A phenylalanine presents its ring from a strand of Toxin HicA from Coriobacteriia, among threonines and histidines and near a helix bearing arginines. This surface is the target for an 81-residue minibinder.

The target sequence is: MVKRREVIDCLRRAGLHPTGGTNHEHWTDGTHFTQVPRHREISNQLFARIKRQAGITDETRDDEHVLHG

The starting binder is: SEYAALNDYPEEHAETVSEILDLLNEIMSKGFSVAELRIEERKLLRKVRKKIRGMSPKFQEKMLRFIRVAMRHRREAKAAA

Predicted structure:
């Protein structure tokens, strides 16, 4: 399980933004569309699906996490 | 915001909504012209109507509106480029 905030930070770092309104969970960069559920914790399977829909690869997250040249 | 209407849906619809987003994302990835996007919108709306037929009328209208808004914004972005 991951926190919803962690999912949000991932989407924002990838250039997605929430699409208007209060309490909405739709995120987009204009060419990718995904939804973040309103649960405080999100399953790893769902997080992977959100990332796929957002056009995010594990490489972007791994680069931030791993120090190498 | 026109997207805000879709922030609240029963969990039982979550898979169908995800499938619809997959269809939308596929269209967005293909570099369609403005004219082609209008055609693709009509096709997508037909598919979506079938997928959501068993859901509440209020949610059905909101889902269709979401698709129209997303497709309009895409056409506007292409026209401005």
């Amino acid at each position: 399980m991951v926190k919803r905030r962690e999912v949000i930070d991932c989407l924002r770092r990838a250039g997605l933004h929430p699409t208007g309104g209060t309490n909405h969970e739709h995120w987009t960069d204009g060419t990718h569309f995904t939804q973040v559920p309103r649960h405080r914790e999100i399953s790893n399977q769902l997080f992977a699906r959100i990332k796929r829909q957002a056009g995010i690869t594990d490489e972007t997250r791994d680069d931030e996490h791993v120090l190498h040249g | 915001s026109e997207y805000a209407a879709l922030n609240d849906y029963p969990e039982e619809h979550a898979e169908t909504v995800s499938e619809i987003l997959d269809l939308l994302n596929e269209i967005m990835s293909k570099g369609f012209s403005v004219a082609e996007l209008r055609i693709e919108e009509r096709k997508l709306l037909r598919k979506v109507r079938k997928k959501i037929r068993g859901m509440s009328p209020k949610f059905q209208e909101k889902m269709l509106r979401f698709i129209r808004v997303a497709m309009r914004h895409r056409r506007e972005a292409k026209a401005a480029a």

All structures and binding outcomes here are computed predictions, not measurements.

At the start, Leu21, Leu24, Asn25 and Met28 of the binder's first helix gather around target Phe33, joined by Tyr3 from the N-terminal loop and Ala70 from the third helix. Binder Glu15, Ser18 and Asp22 make polar contacts with the target helix. Each round mutates the working design, which is the best binder so far and initially this one.

Round 1 changes Glu11 to Trp and Phe66 to Ala. Predicted affinity falls below that of the working design, which is kept. Loop residue Glu11 only grazes target His39, while Phe66 of the third helix rests against target His26. The variant cannot be placed reliably on the target. Removing the Phe66 ring may leave a gap, but the bulky tryptophan could also be responsible.

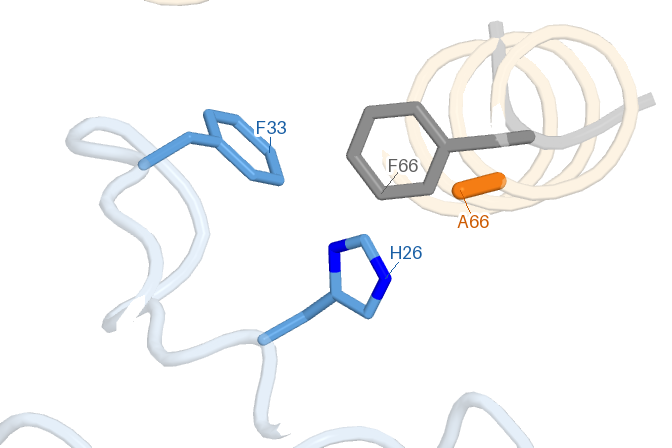
Phe66 to Ala, with the old side chain in gray, the new one in orange, and target His26 and Phe33 in blue. The close-ups each come from a single predicted structure, whose polar contacts are dashed; the text follows the consensus of the predictions, so the two can differ.

Round 2 changes Ala70 to Lys and Arg74 to Tyr. These mutations in the third helix strongly disfavor predicted binding and are discarded. Ala70 sits against target Phe33, and Arg74 brushes target Gly30 and Thr31. No dependable complex emerges for the variant, perhaps because a long, charged lysine fits poorly where a methyl group meets an aromatic ring.

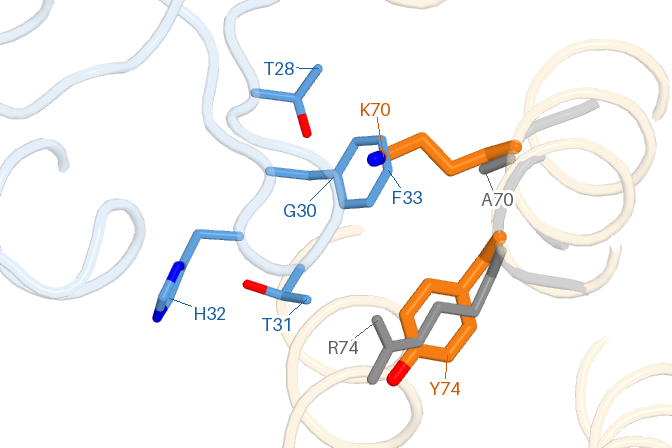
Ala70 to Lys and Arg74 to Tyr, overlaid on the earlier pose near target Gly30, Thr31 and Phe33.

Round 3 introduces Tyr3 to Phe, a predicted improvement for binding that enters the working design. Either ring lies against target Thr19 and Phe33, so the contacts do not explain the gain. Shedding the hydroxyl may suit the nonpolar surfaces of these neighbors.

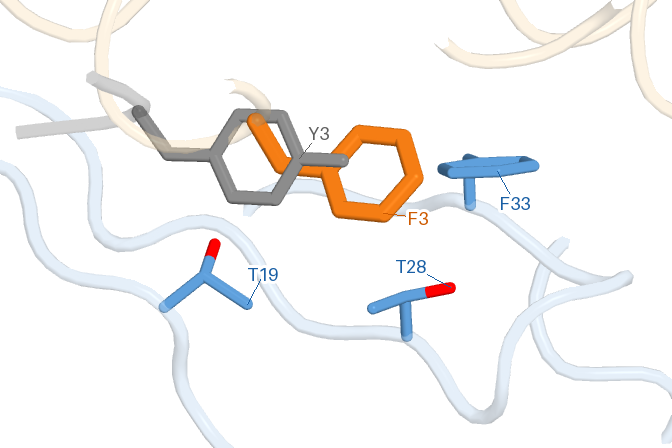
Tyr3 to Phe beside target Thr19 and Phe33.

Round 4 evaluates Glu11 to Asp and Asn25 to Ser, which together help predicted binding and are carried forward. The shorter acid shifts its hydrogen bond from target His24 to Asn23. Ser25 merely leans on target Gln53, giving up asparagine's packing against target His32 and Phe33 and its hydrogen bonds to the backbone of Phe33 and Gln53. Elsewhere, binder Ser18 gains a hydrogen bond to target Arg49 and the binder loop repacks, so the benefit may come from a broader adjustment.

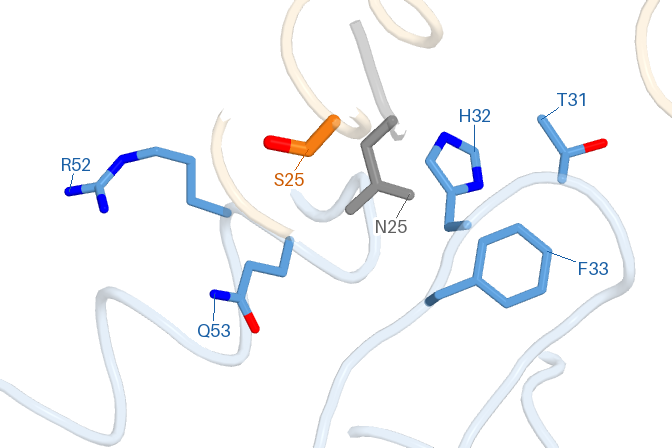
Asn25 to Ser among target His32, Phe33 and Gln53.

Round 5 changes Asp11 to Ala and Arg42 to Glu. With both introduced, the computed verdict is improvement, and the working design takes them on. Ala11 still touches target Asn23 but loses the hydrogen bond, which thus appears dispensable. Position 42, in the second helix, makes no lasting target contact in either form. The contacts leave this gain unexplained.

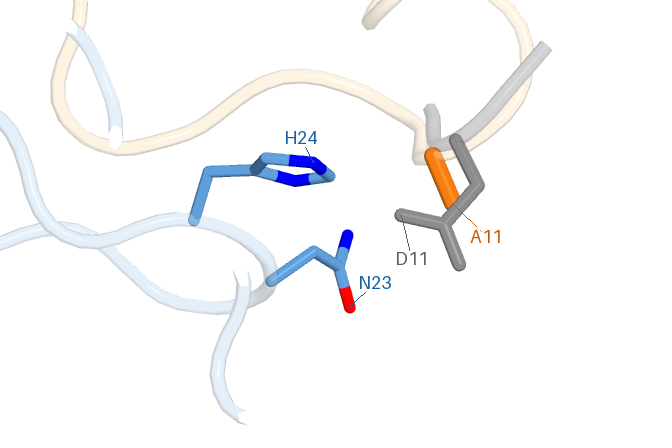
Asp11 to Ala next to target Asn23 and His24.

Round 6 assesses the variant with Tyr9 to Phe and Met28 to Leu. Its predicted binding is far weaker than that of the working design, which stands. Binder Tyr9 hydrogen-bonds to target His26 and Gln35, and Met28 contacts target Thr31. Phenylalanine lacks the bonding hydroxyl and leucine has less reach than methionine, but with no trustworthy model of the complex, the cause is uncertain.

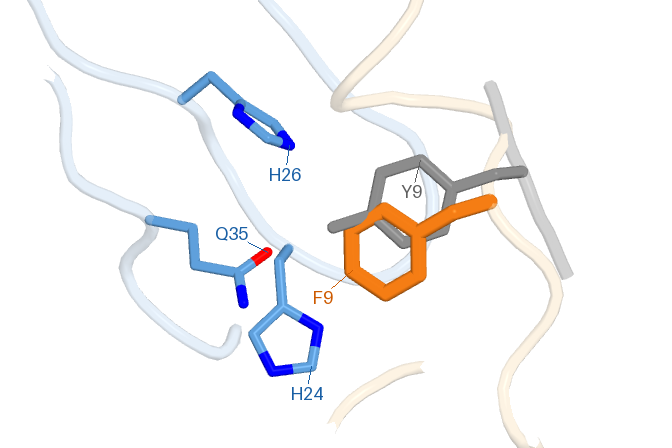
Tyr9 to Phe, overlaid on the earlier pose near target His26 and Gln35.

Round 7 changes Ser25 to Asn and His73 to Gln. Predicted affinity drops sharply, and neither is kept. Asn25 recovers its packing and its hydrogen bonds to the backbone of target Phe33 and Gln53, while position 73 in the third helix loses a faint contact with target Gly30. The cost may lie farther off: binder Asn7 loses its bonds to the backbone of target Thr19 and Thr22, and binder Asp22 loses a salt bridge to target Arg49.

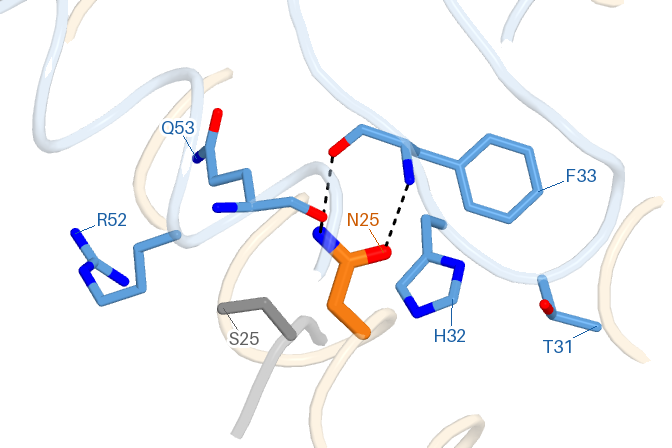
Ser25 to Asn among target His32, Phe33 and Gln53.

Round 8 combines Tyr9 to Phe, Met28 to Leu and His73 to Gln. The set strongly disfavors modelled binding and is dropped. As in round 6, no reliable arrangement shows what becomes of the contacts with target His26, Gln35 and Thr31. Replacing the binder's peripheral His73 does not rescue the pair.

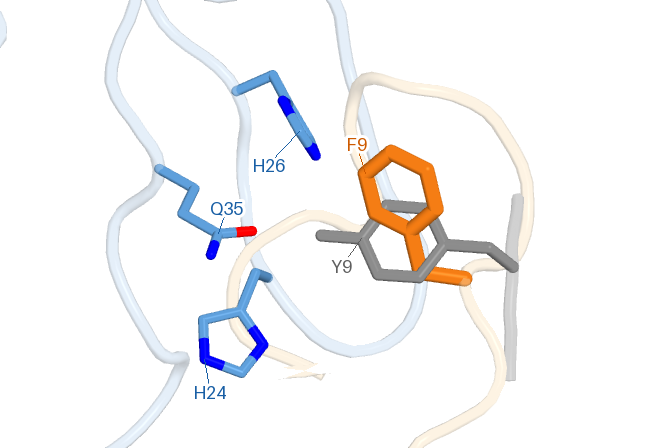
Tyr9 to Phe, superimposed on the earlier pose with target His24, His26 and Gln35.

Round 9 introduces Tyr9 to Phe, Ser25 to Asn and Met28 to Leu. Together they are a predicted improvement, and all join the working design. Phe9 loses tyrosine's side-chain hydrogen bonds but keeps its ring on target His26 and its backbone bond to target Asn23. Leu28 reaches target Phe33 as well as Thr31, and Asn25 again bonds to the backbone of target Phe33 and Gln53.

Only Asn25 separates this variant from that of round 6, so it accounts for the rescue in this setting. Rounds 4 and 7, however, suggest that its value depends on the residues around it.

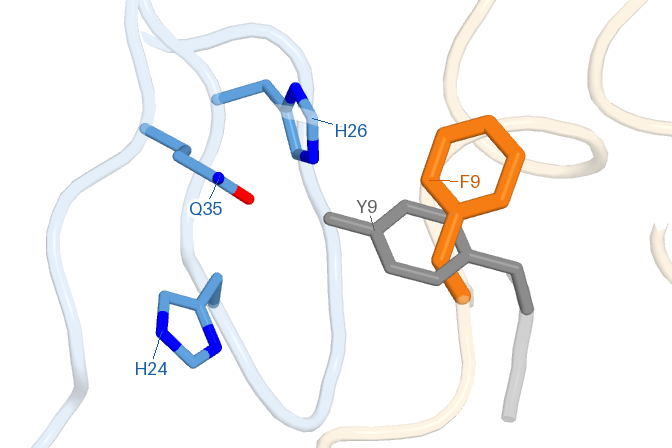
Tyr9 to Phe beside target His24, His26 and Gln35.

Round 10 evaluates Pro10 to Val, which greatly hurts predicted binding and is rejected. This loop proline scarcely meets target Asn23, yet without it the binder has no convincing placement. Proline restricts the backbone, so it may hold the loop in a shape that lets its neighbors engage.

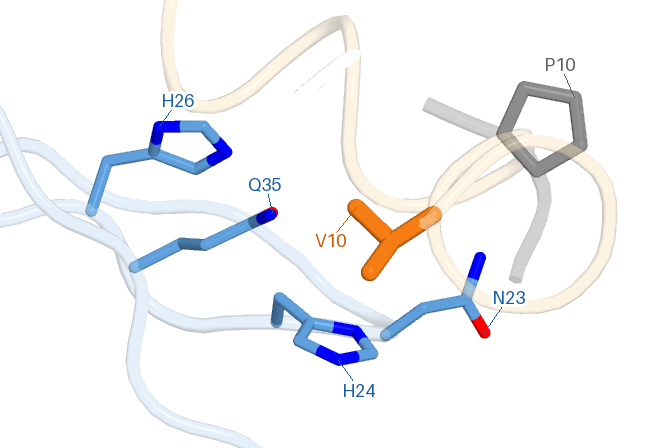
Pro10 to Val, overlaid on the earlier pose near target Asn23 and His24.

Round 11 changes Phe9 to Pro and Leu24 to Ala. The computed verdict is severe impairment, and the working design is unchanged. Phe9 covers target His26 and bonds through its backbone to target Asn23, while Leu24 lies against target Phe33. The variant's contacts are unresolved. Both mutations remove nonpolar surface, and proline may also distort the loop.

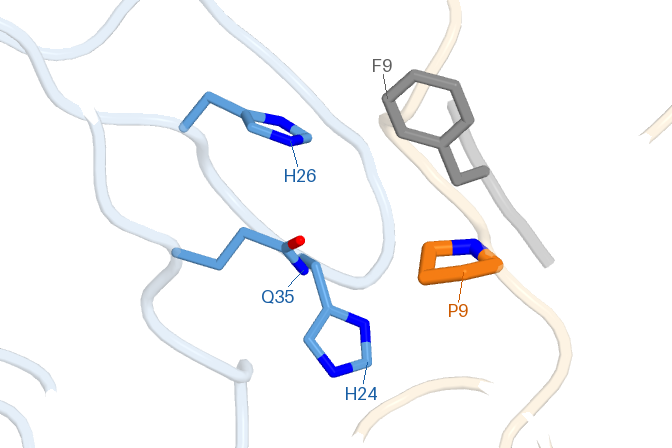
Phe9 to Pro near target His24, His26 and Gln35.

Round 12 assesses Asn7 to Gly with Ser18 to Asp. Binding is expected to be much weaker, so both are set aside. Gly7 makes a backbone hydrogen bond to target His26 but loses asparagine's packing there and its bonds to target Thr19. Asp18 turns a hydrogen bond with target Arg49 into a salt bridge, while binder Glu15 loses its own bridge to that arginine. The new charge pair may simply displace an existing one.

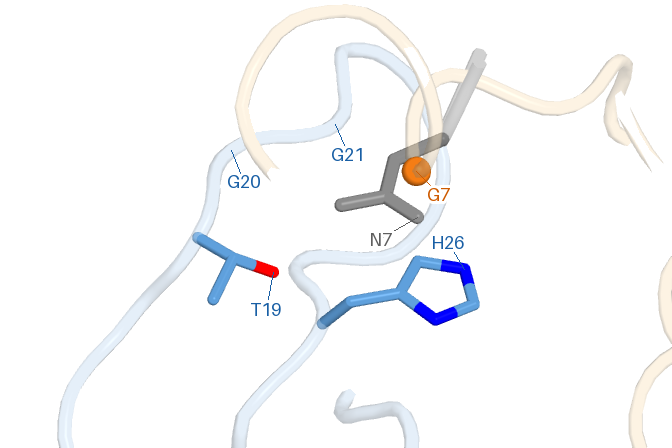
Asn7 to Gly beside target Thr19, Gly20 and His26.

Round 13 changes Asp22 to Trp and Leu28 to Tyr. Predicted affinity is greatly diminished, and the working design stays. Asp22 forms a salt bridge with target Arg52 and a hydrogen bond with Gln53, while Leu28 fits against target Thr31 and Phe33. The variant finds no clear seat on the target, plausibly because a complementary charge is gone and large rings crowd the face of the helix.

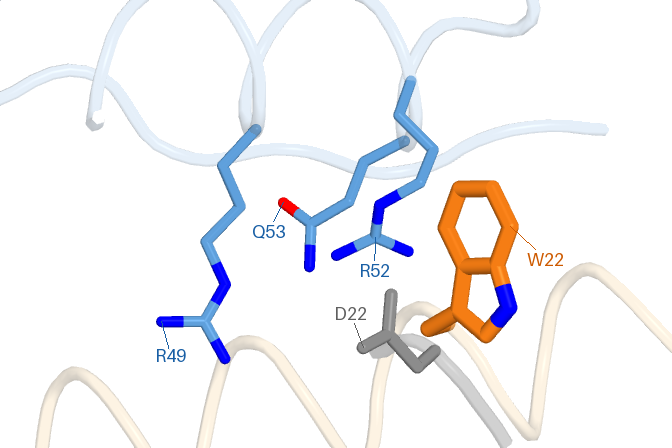
Asp22 to Trp, overlaid on the earlier pose near target Arg49, Arg52 and Gln53.

Round 14 changes Glu15 to Gln. This first-helix mutation has a roughly neutral influence on predicted binding, and Glu15 is retained. The salt bridge to target Arg49 becomes a hydrogen bond, suggesting that a polar partner of similar length can serve without the charge.

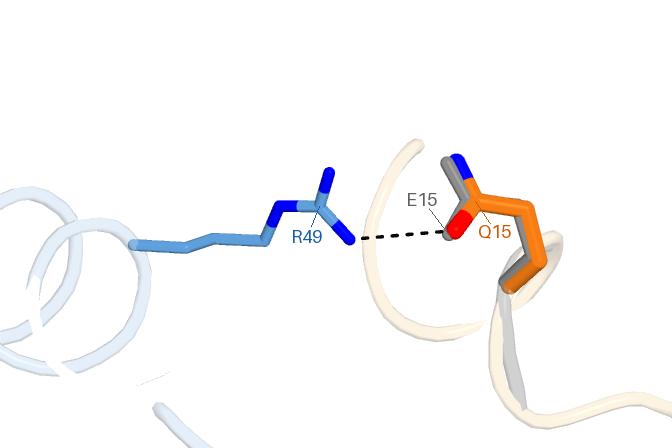
Glu15 to Gln facing target Arg49.

Round 15 introduces Glu15 to Leu, Ser18 to Ala and Leu24 to Ile. They are a large predicted setback and are not adopted. Leucine and alanine side chains cannot replace the polar links that Glu15 makes to target Arg49 and Ser18 makes to target Arg49 and Gln53. Isoleucine also alters the shape offered to target Phe33. No secure pose results, and these effects cannot be separated.

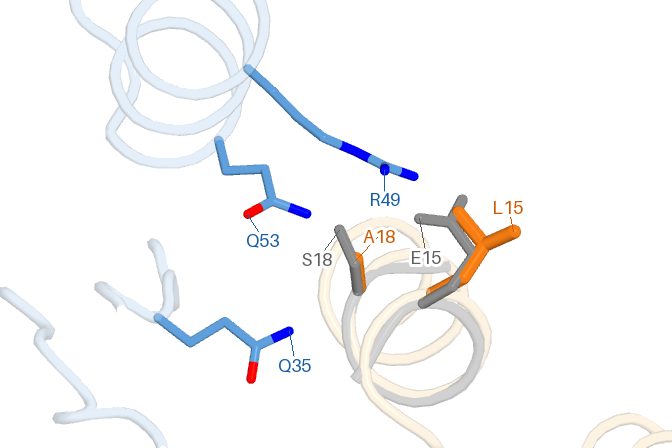
Ser18 to Ala and Glu15 to Leu, overlaid on the earlier pose near target Arg49 and Gln53.

Round 16 evaluates Leu24 to Met and His73 to Gln, which help modelled binding and pass into the working design. Met24 keeps leucine's contact with target Phe33, position 73 has no steady partner before or after, and binder Asn7 gains contact with target Gly20. Flexible methionine may settle better against the ring, though an indirect contribution from Gln73 remains possible.

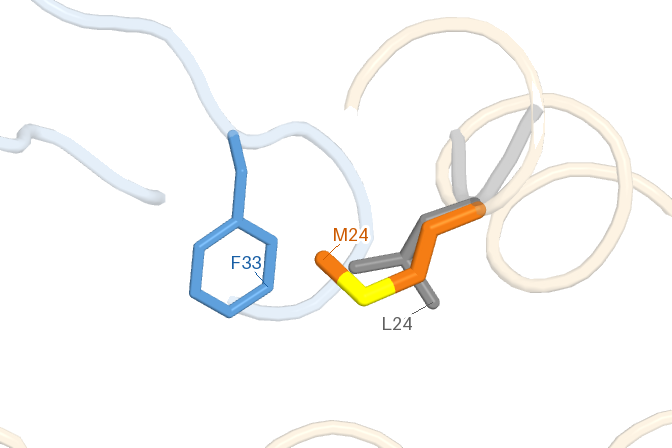
Leu24 to Met against target Phe33.

Round 17 changes Asp8 to Glu and Leu21 to Val. The verdict for predicted binding is major impairment, so neither is retained. Asp8 in the loop hydrogen-bonds to target Thr22, and Leu21 spans target Phe33 and Thr34. The variant gives no reliable complex. Each mutation preserves chemical class but changes length, which suggests that reach matters at one or both positions.

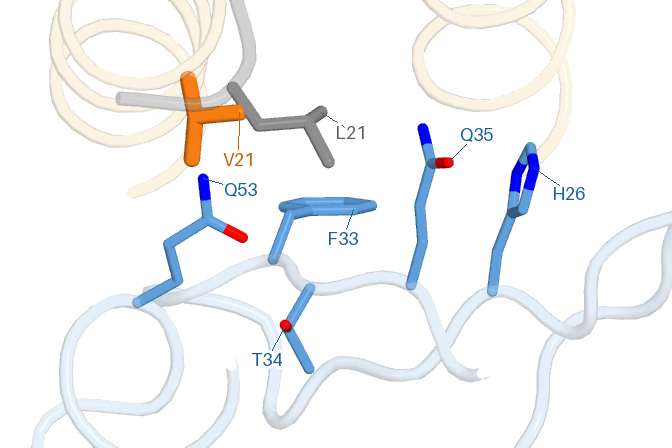
Leu21 to Val near target Phe33, Thr34 and Gln35.

Round 18 assesses Asn7 to Tyr, Ala14 to Glu and Leu28 to Met. Predicted binding is far weaker, and the working design holds. Tyr7 lies against target Thr19 and His26 and bonds to His26 through its backbone, but loses the hydrogen bonds to Thr19. Glu14 in the first helix adds a bond to target His24, and Met28 keeps leucine's partners. The loss at target Thr19 echoes round 12 and is a plausible cause, although neither round isolates it.

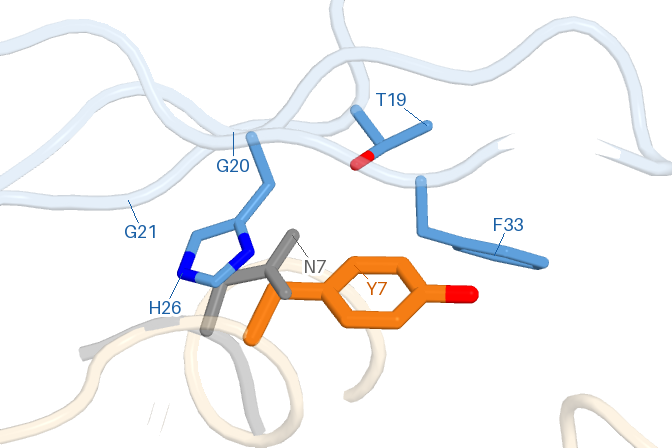
Asn7 to Tyr beside target Thr19, Gly20 and His26.

The best design overall comes from round 16 and is predicted to bind far better than the start. It differs by Tyr3 to Phe, Tyr9 to Phe, Glu11 to Ala, Leu24 to Met, Met28 to Leu, Arg42 to Glu and His73 to Gln, and its interface is modelled with confidence.

Its sequence is: SEFAALNDFPAEHAETVSEILDLMNEILSKGFSVAELRIEEEKLLRKVRKKIRGMSPKFQEKMLRFIRVAMRQRREAKAAA

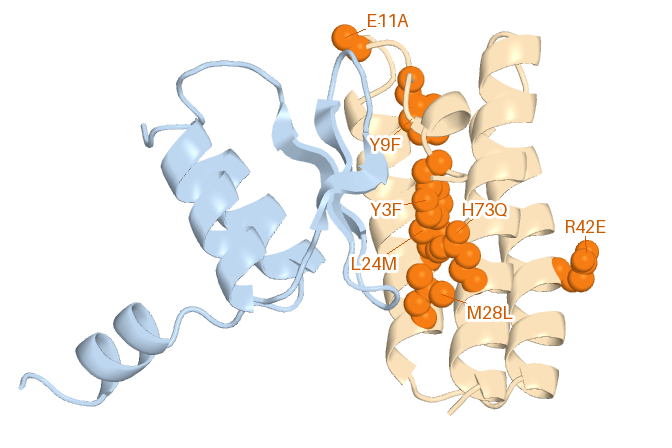
The whole final complex, with the target in pale blue, the binder in pale orange and side chains that differ from the start as orange spheres.

The predictions favor a binder that surrounds target Phe33 with fitted nonpolar side chains: rings at positions 3 and 66, leucines at 21 and 28, methionine at 24 and a small alanine at 70. Binder Asn25 adds hydrogen bonds to the target backbone and is favored in the company of Phe9 and Leu28. In the binder loop, the preferred arrangement has Asn7 bonding to target Thr19, Asp8 bonding to target Thr22, a ring at 9 against target His26, and proline at 10. Facing target Arg49, Arg52 and Gln53, the models favor a polar edge, with glutamate or glutamine at binder position 15, serine at 18 and aspartate at 22.

The same predictions argue against replacing the loop proline and, on the less certain evidence of combined mutations, against making the polar edge hydrophobic, giving up the hydrogen bonds of binder Asn7, shortening the packing side chains, or putting charge or extra bulk beside target Phe33.